A binder at this site on the CdiI immunity protein domain-containing protein from an unclassified Streptomyces has to accommodate a chemically mixed surface. Helices present tyrosines and small side chains, while the adjoining loops place acidic and basic residues close together. The problem is to cover the nonpolar patches without leaving polar groups buried and unpaired.

Target sequence: MNPHVRNFFRVYLDLERGYENTGYLRPTLLSCKDSYVDLIRTGFEQIMSDTDFGPAEYEGLTDIEFPDKETLDAYLQDMYDYLFGDAPEQPMPPGQPESPDHLLHRRTPA

Starting binder, a 70-residue miniprotein: LIVYKLKGMSKEEILQIVEEQGPVPVGYLVHHQMFPGKPPKNVSATYDEKERVVRMNLDGVEVEVFLDNN

This is the structural model for those sequences.
């Protein structure tokens, strides 16, 4: 795996930052040098086609648990579309702590 | 002027970010720790190699992160 993408997961998408949706991640990445941005883009593309990169590997980098590879791959595709494509909002990992963004009143009858 | 120390990141790791990514991402990382839950609006940063300090302005707040060990 590309060491720049490994470090990107550890620094920006870990348990402390991966559940924050303040809109800072895309501006942060785009403030970097163009060469770094290209390395991250290429690294995401490689990982999204990597059959051996799964929840255990991702959890080792970020401390965030995914239930299965299908869910992880969908999240990574959504993140790629947010960072490098047209998606307007940063995707959230599953099982995030109780936060206003995640908890809808229709889900909590109390 | 606030002198800030990033939690969970060594001075060597911060310097590596500055060299590989540029100084502005350090500003976003500091903003996230100092103002959790607030979206950043105006973040700027420069790296002073002579003094080994990242100088930043975070939504009008001036902040410095020193990369020298005392």

All structures and binding effects described here are computational estimates, which only experiments could confirm.

In the starting model, binder Gln21 in helix 1 hydrogen-bonds to target Tyr12 and Tyr36 and pairs its backbone with that of target Lys33. Binder helix 2 lays Val24, Pro25, Tyr28, Leu29 and His32 across the site, and loop residues Met9, Pro39 and Pro40 meet target Val11, Thr22 and Tyr24, respectively. All mutations are in the binder, and each design is built on and compared with the current lead, initially the starting sequence.

The first design combines E20T and H32R, and predicted affinity increases. Binder His32 packs against target Arg17, Glu20 and Tyr24, whereas arginine forms a salt bridge with target Glu20 and a hydrogen bond to the backbone of target Glu16. These may outweigh its proximity to the like-charged target Arg17, which binder Leu29 no longer touches. In helix 1, the new threonine rests on target His4, which the glutamate only grazed. Either mutation could contribute, and both pass into the current lead.

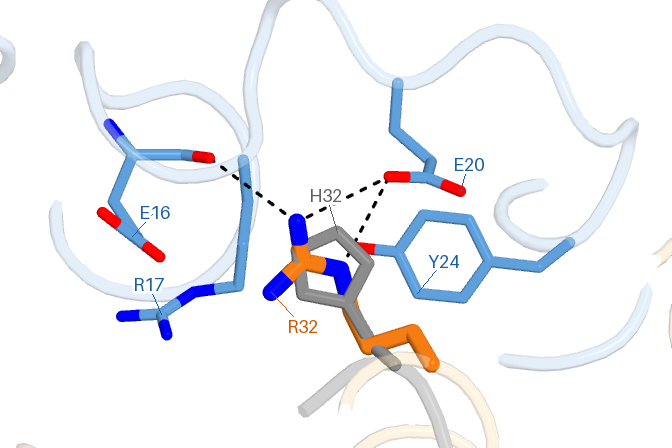
H32R is shown with target Glu16, Arg17, Glu20 and Tyr24, with the old side chain in gray, the new one in orange and target residues in blue. Only one of the repeated predictions is pictured each time, with dashes for its possible hydrogen bonds; only those that persist from model to model count as bonds in the text.

With L29A, the design is expected to be a much weaker binder. Leucine reaches from helix 2 to the ring of target Tyr12, but alanine has no steady contact. The lost nonpolar packing probably costs more than binder His31 recovers by newly engaging target Tyr24.

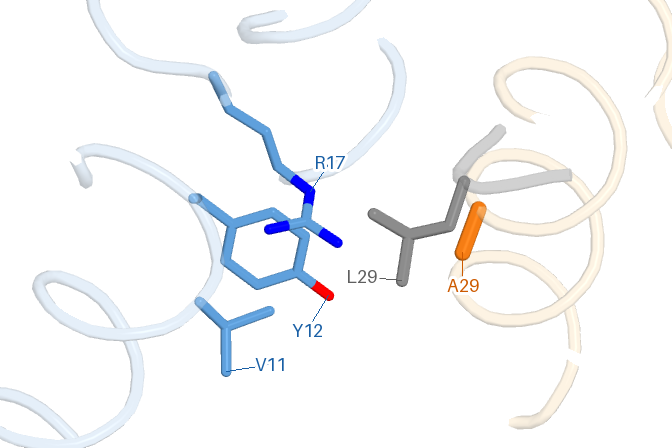
L29A is shown with target Val11, Tyr12 and Arg17.

The pair E19W and G22W ranks lower. Binder position 19 keeps its hydrogen bond to target Lys33, which uses the binder backbone, and the tryptophan at loop position 22 adds packing on that lysine. The contacts do not explain the decline, although replacing a flexible glycine may strain the loop.

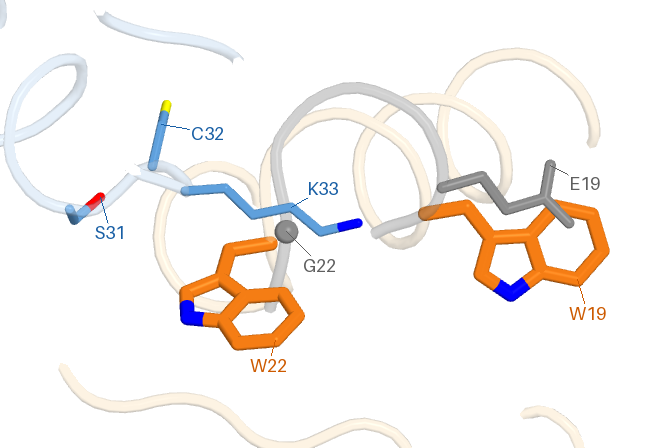
G22W and E19W are shown with target Ser31, Cys32 and Lys33.

Predicted affinity decreases sharply when Y28W is combined with G37K. The larger ring in helix 2 keeps target Thr28 but trades target Pro27 for Tyr24, and binder Arg32 moves off target Arg17. The loop lysine has no steady partner, where glycine brushed target Thr22. A poorer ring fit or an altered loop could be responsible.

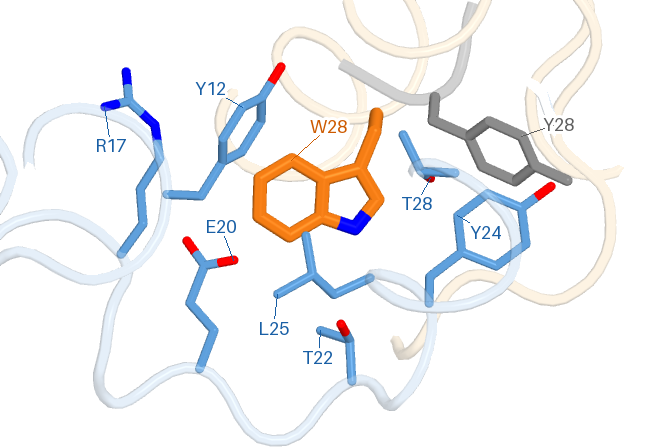
Y28W is shown with target residues including Tyr24, Leu25 and Thr28.

A design carrying V18I and V24S ranks far lower. Either side chain at binder position 18 only skims target Lys33, while serine at position 24 gives up most of the valine's packing on target Ser31. Loss of that small nonpolar contact is the more visible explanation, but it is not tested alone.

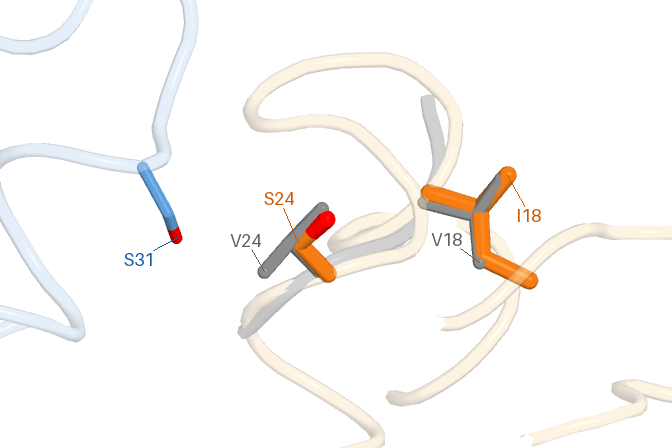
V24S and V18I are shown with target Ser31.

Together, L1S, K7R, R52K and D68S produce a large increase in predicted affinity. Position 52 lies in strand 3 and the others in loops, and none has a steady target contact before or after. The interface offers no explanation, and an indirect effect on the binder's fold or charge is only a possibility. All four are carried into the current lead.

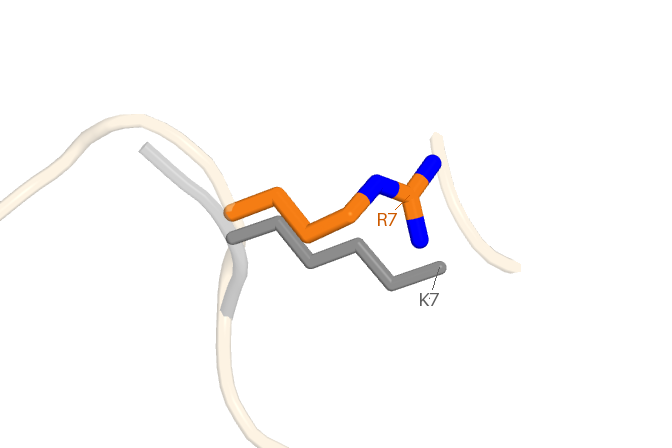
K7R is shown, with no target residue near enough to draw.

S44E, in strand 2, is expected to make a far weaker binder. Neither serine nor glutamate makes steady contact with the target, so the cause is unresolved; the added charge might disturb the binder itself.

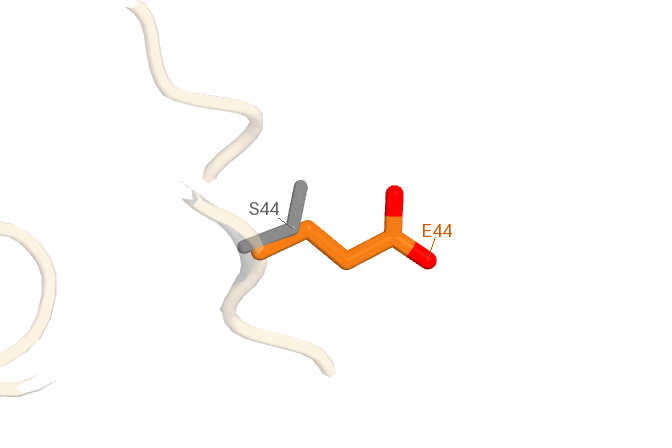
S44E is shown, with no target residue within drawing range.

The Q33E design ranks higher. The helix 2 glutamine has no steady partner, whereas glutamate just reaches target Arg17, and binder Leu29 regains its packing on that arginine. A negative charge may ease the approach of binder Arg32 to the positive target residue, although no salt bridge is evident at position 33. This design becomes the current lead.

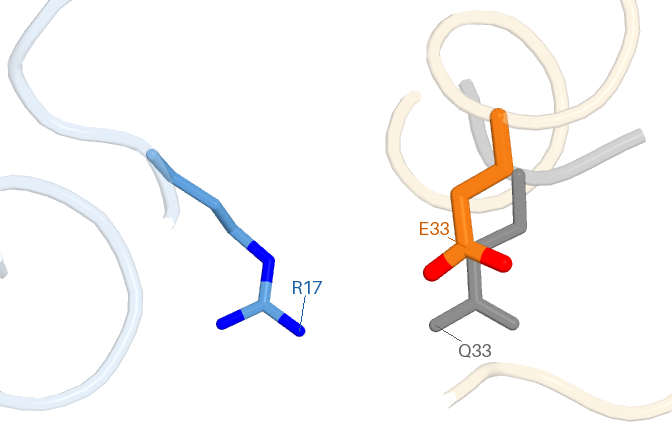
Q33E is shown with target Arg17.

After I17W, the design ranks far lower, and the complex cannot be modelled with confidence. The helix 1 isoleucine sits at the edge of target Tyr12. Tryptophan may be too bulky there, but the uncertain structure cannot establish this.

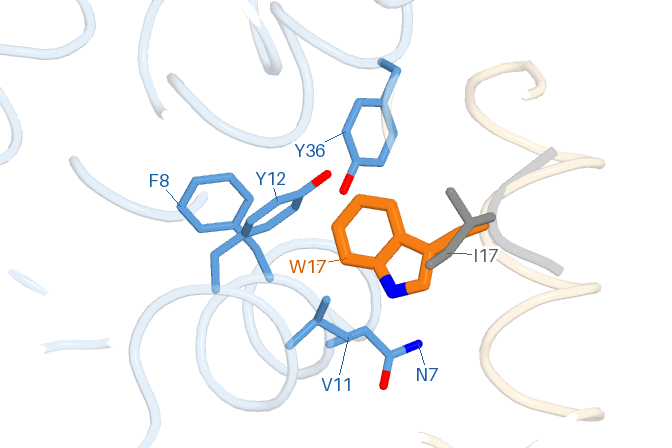
I17W is shown with target Asn7, Phe8, Val11, Tyr12 and Tyr36.

Combining E19R with P36A greatly decreases predicted affinity. The backbone hydrogen bond from binder position 19 to target Lys33 survives, and loop position 36 stays off the target. Binder Tyr28 gains contact with target Ser31, but binder Arg32 loses a salt bridge that it makes with target Glu16 in the current lead. Charge reversal near the lysine or a looser loop could each be unfavorable.

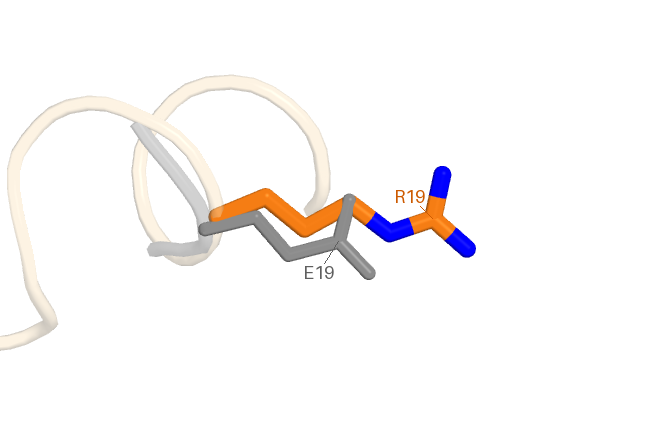
E19R is shown, with no target residue close enough to appear.

L29Q gives what is expected to be a much weaker binder. Leucine packs on target Tyr12 and Arg17, while the polar glutamine only brushes these and neighboring residues. Binder Gln21 also loses its packing on target Tyr12 and its hydrogen bond to target Tyr36, and binder Thr20 leaves target His4. As with alanine, the result suggests a need for close nonpolar packing, which may also steady helix 1 on the target.

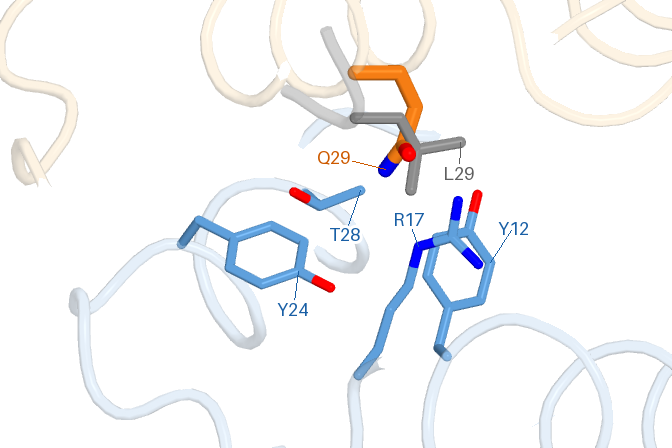
L29Q is shown with target Tyr12, Arg17, Tyr24 and Thr28.

The design with E19R and R32Y ranks well below the current lead. Tyrosine preserves the arginine's packing and its hydrogen bond to the target Glu16 backbone, but cannot form salt bridges with target Glu16 and Glu20. New contacts from binder Glu33 to target Arg17 and from binder Leu29 to target Val11 do not rescue the design. The lost charge is a plausible cause, though E19R, which again keeps its backbone bond, may share responsibility.

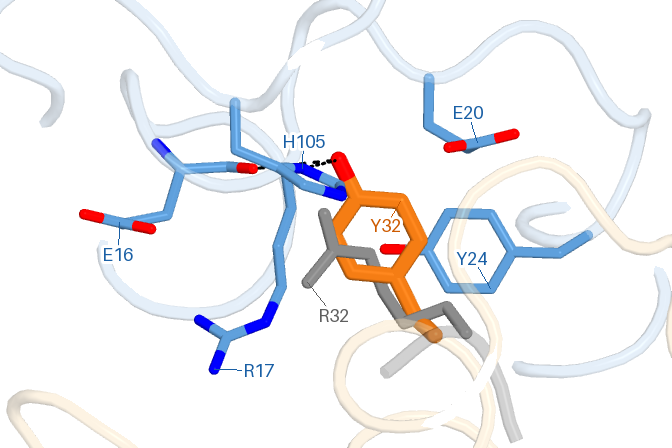
R32Y is shown with target Glu16, Arg17, Glu20, Tyr24 and His105.

When T20E, P25A, Y28F and R32K are introduced together, predicted affinity decreases steeply and no reliable binding geometry emerges. In the current lead, these positions contact target His4, Cys32, the Pro27 and Thr28 pair, and the acidic loop, respectively. With so much of the interface altered, no single mutation can be blamed.

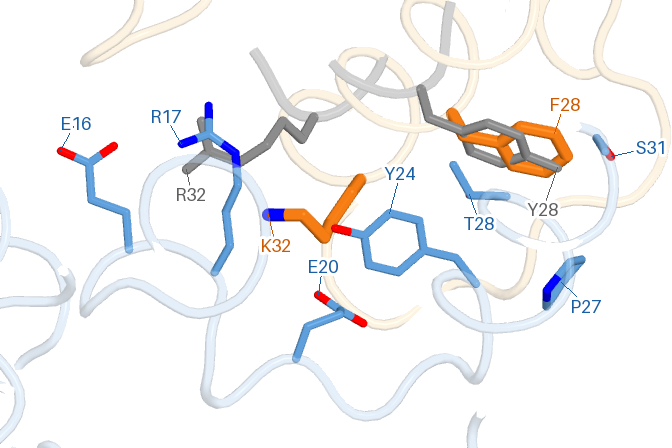
R32K and Y28F are shown with target residues including Glu16, Glu20, Tyr24, Pro27 and Thr28.

P25L alone also ranks far lower, again without a trustworthy model of the complex. The proline lies early in helix 2 and packs on target Cys32. Since designs with smaller and larger replacements both fare poorly, its ring shape or backbone restraint may matter, although alanine was not tested separately.

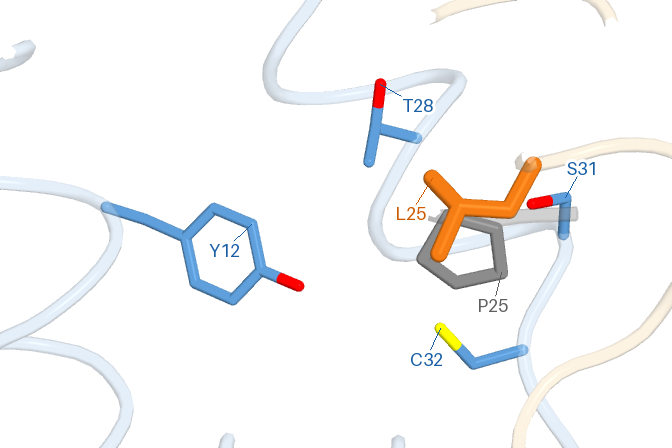
P25L is shown with target Tyr12, Thr28, Ser31 and Cys32.

For P36K, predicted affinity decreases. Neither loop residue contacts the target steadily, yet binder Arg32 loses its salt bridge with target Glu16, while binder Pro25 and Tyr28 gain target Ser31 and binder His31 hydrogen-bonds to target Tyr24. The same bridge is lost in the design containing P36A, so proline may help position helix 2 indirectly.

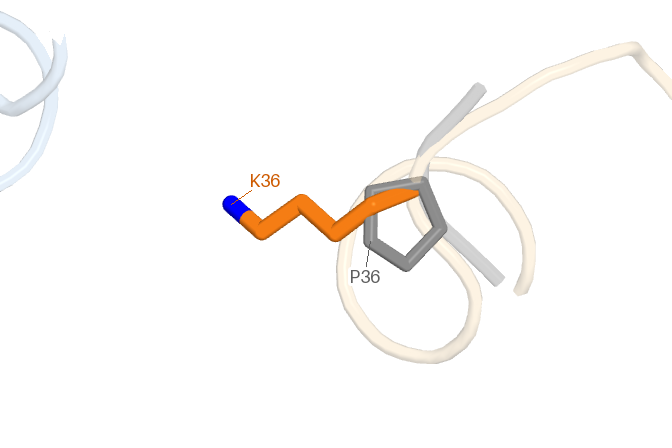
P36K is shown with the old binder laid onto the new pose and no target residue near enough to draw.

The conservative mutation L29I is expected to weaken binding greatly. Isoleucine retains target Tyr12 but loses target Arg17, and binder Gln21 stops packing on the tyrosine, although binder Met9 gains target Val11. Taken with alanine and glutamine, this suggests that the site needs the shape of leucine as well as its hydrophobicity, since isoleucine branches closer to the backbone.

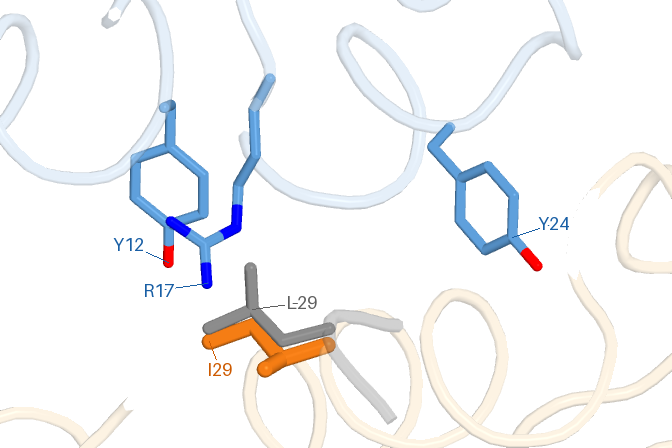
L29I is shown with target Tyr12, Arg17 and Tyr24.

A design that adds Q16R to the reversions R7K, T20E and R32H ranks much lower. Histidine hydrogen-bonds to target Glu20 but lacks the arginine's salt bridges and its bond to the target Glu16 backbone, even as binder Glu33 pairs with target Arg17. Binder position 20 loosens its contact with target His4, position 7 loses a marginal contact with target Arg17, and position 16 stays off the target. The result is consistent with the earlier gains without isolating any of them.

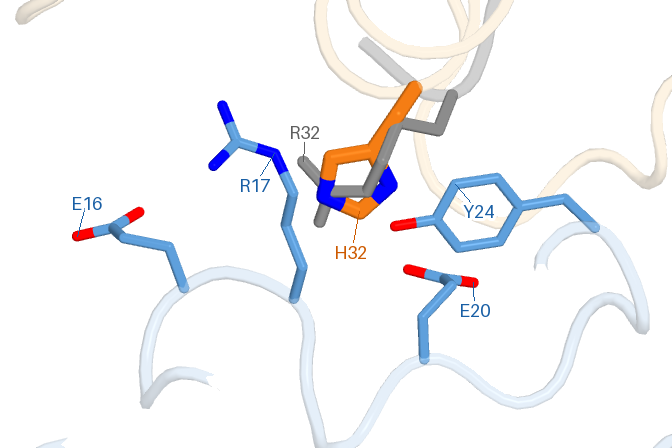
R32H is shown with target Glu16, Arg17, Glu20 and Tyr24.

R32K on its own causes a large decrease in predicted affinity. Lysine keeps the salt bridge with target Glu20 but loses both polar contacts with target Glu16, and it remains near the charge of target Arg17 without packing on it. Added contacts with target Ser31 and Tyr24 elsewhere do not compensate. Positive charge thus appears insufficient, and the broad guanidinium group of arginine probably serves to engage both glutamates at once.

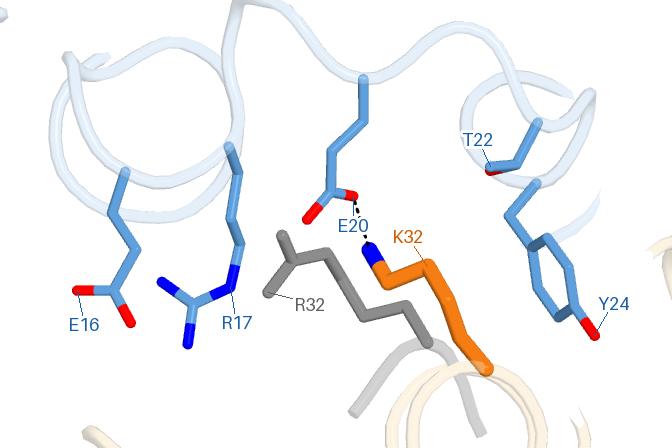
R32K is shown with target Glu16, Arg17, Glu20, Thr22 and Tyr24.

With K38W and P39T, the design is expected to be a far weaker binder. Both original loop residues lightly touch target Thr22; tryptophan finds no steady partner, and threonine only skims target Glu20, Thr22 and Tyr24. Binder Tyr28 gains target Tyr24 and binder Leu29 gains target Val11, so the contacts explain little. A change in loop shape is possible.

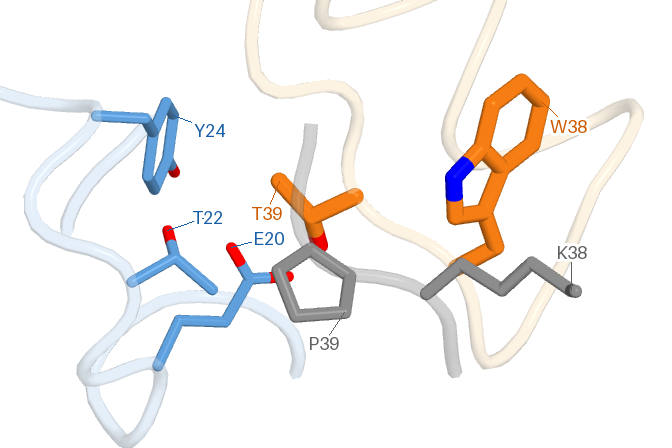
P39T and K38W are shown with target Glu20, Thr22 and Tyr24, with the old binder laid onto the new pose.

The best design overall is the lead established by Q33E, which also carries L1S, K7R, E20T, H32R, R52K and D68S. It ranks far above the starting binder, and its interface is modelled with confidence.

Final sequence: SIVYKLRGMSKEEILQIVETQGPVPVGYLVHREMFPGKPPKNVSATYDEKEKVVRMNLDGVEVEVFLSNN

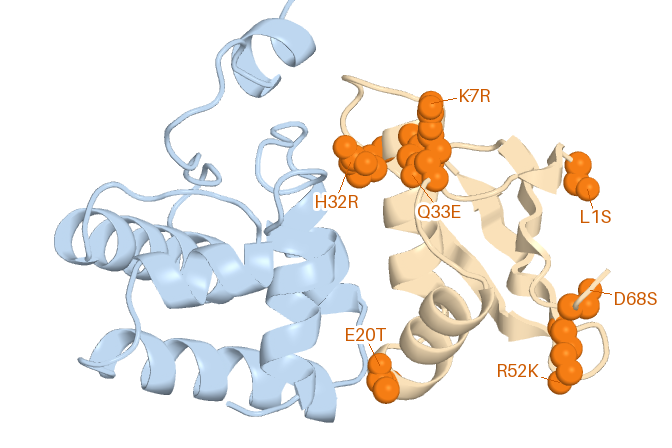
The whole final complex is shown with the target in pale blue, the binder in pale orange and side chains that differ from the start as orange spheres.

For this target, the predictions favor a closely fitted helix 2. The clearest preferences are leucine at binder position 29 against target Tyr12 and Arg17, arginine at position 32 spanning target Glu16 and Glu20, and proline at position 25 against target Cys32. Glutamate at position 33, near target Arg17, is also favored. Binder Val24 on target Ser31, Tyr28 on target Pro27 and Thr28, and Thr20 on target His4 appear worth keeping, though the evidence comes from combined mutations. Binder Gln21, which links target Tyr12, Tyr36 and the Lys33 backbone, and binder Pro40, on target Tyr24, contribute to the modelled interface but were never varied.

The predictions disfavor smaller, polar or β-branched residues at binder position 29, even lysine in place of Arg32, and tryptophan at position 17. Designs that place tryptophan elsewhere around the interface, put arginine at position 19 or replace the loop prolines at 36 and 39 also rank lower. Positions away from the target cannot be assumed neutral, since they accompany large changes in predicted affinity in both directions.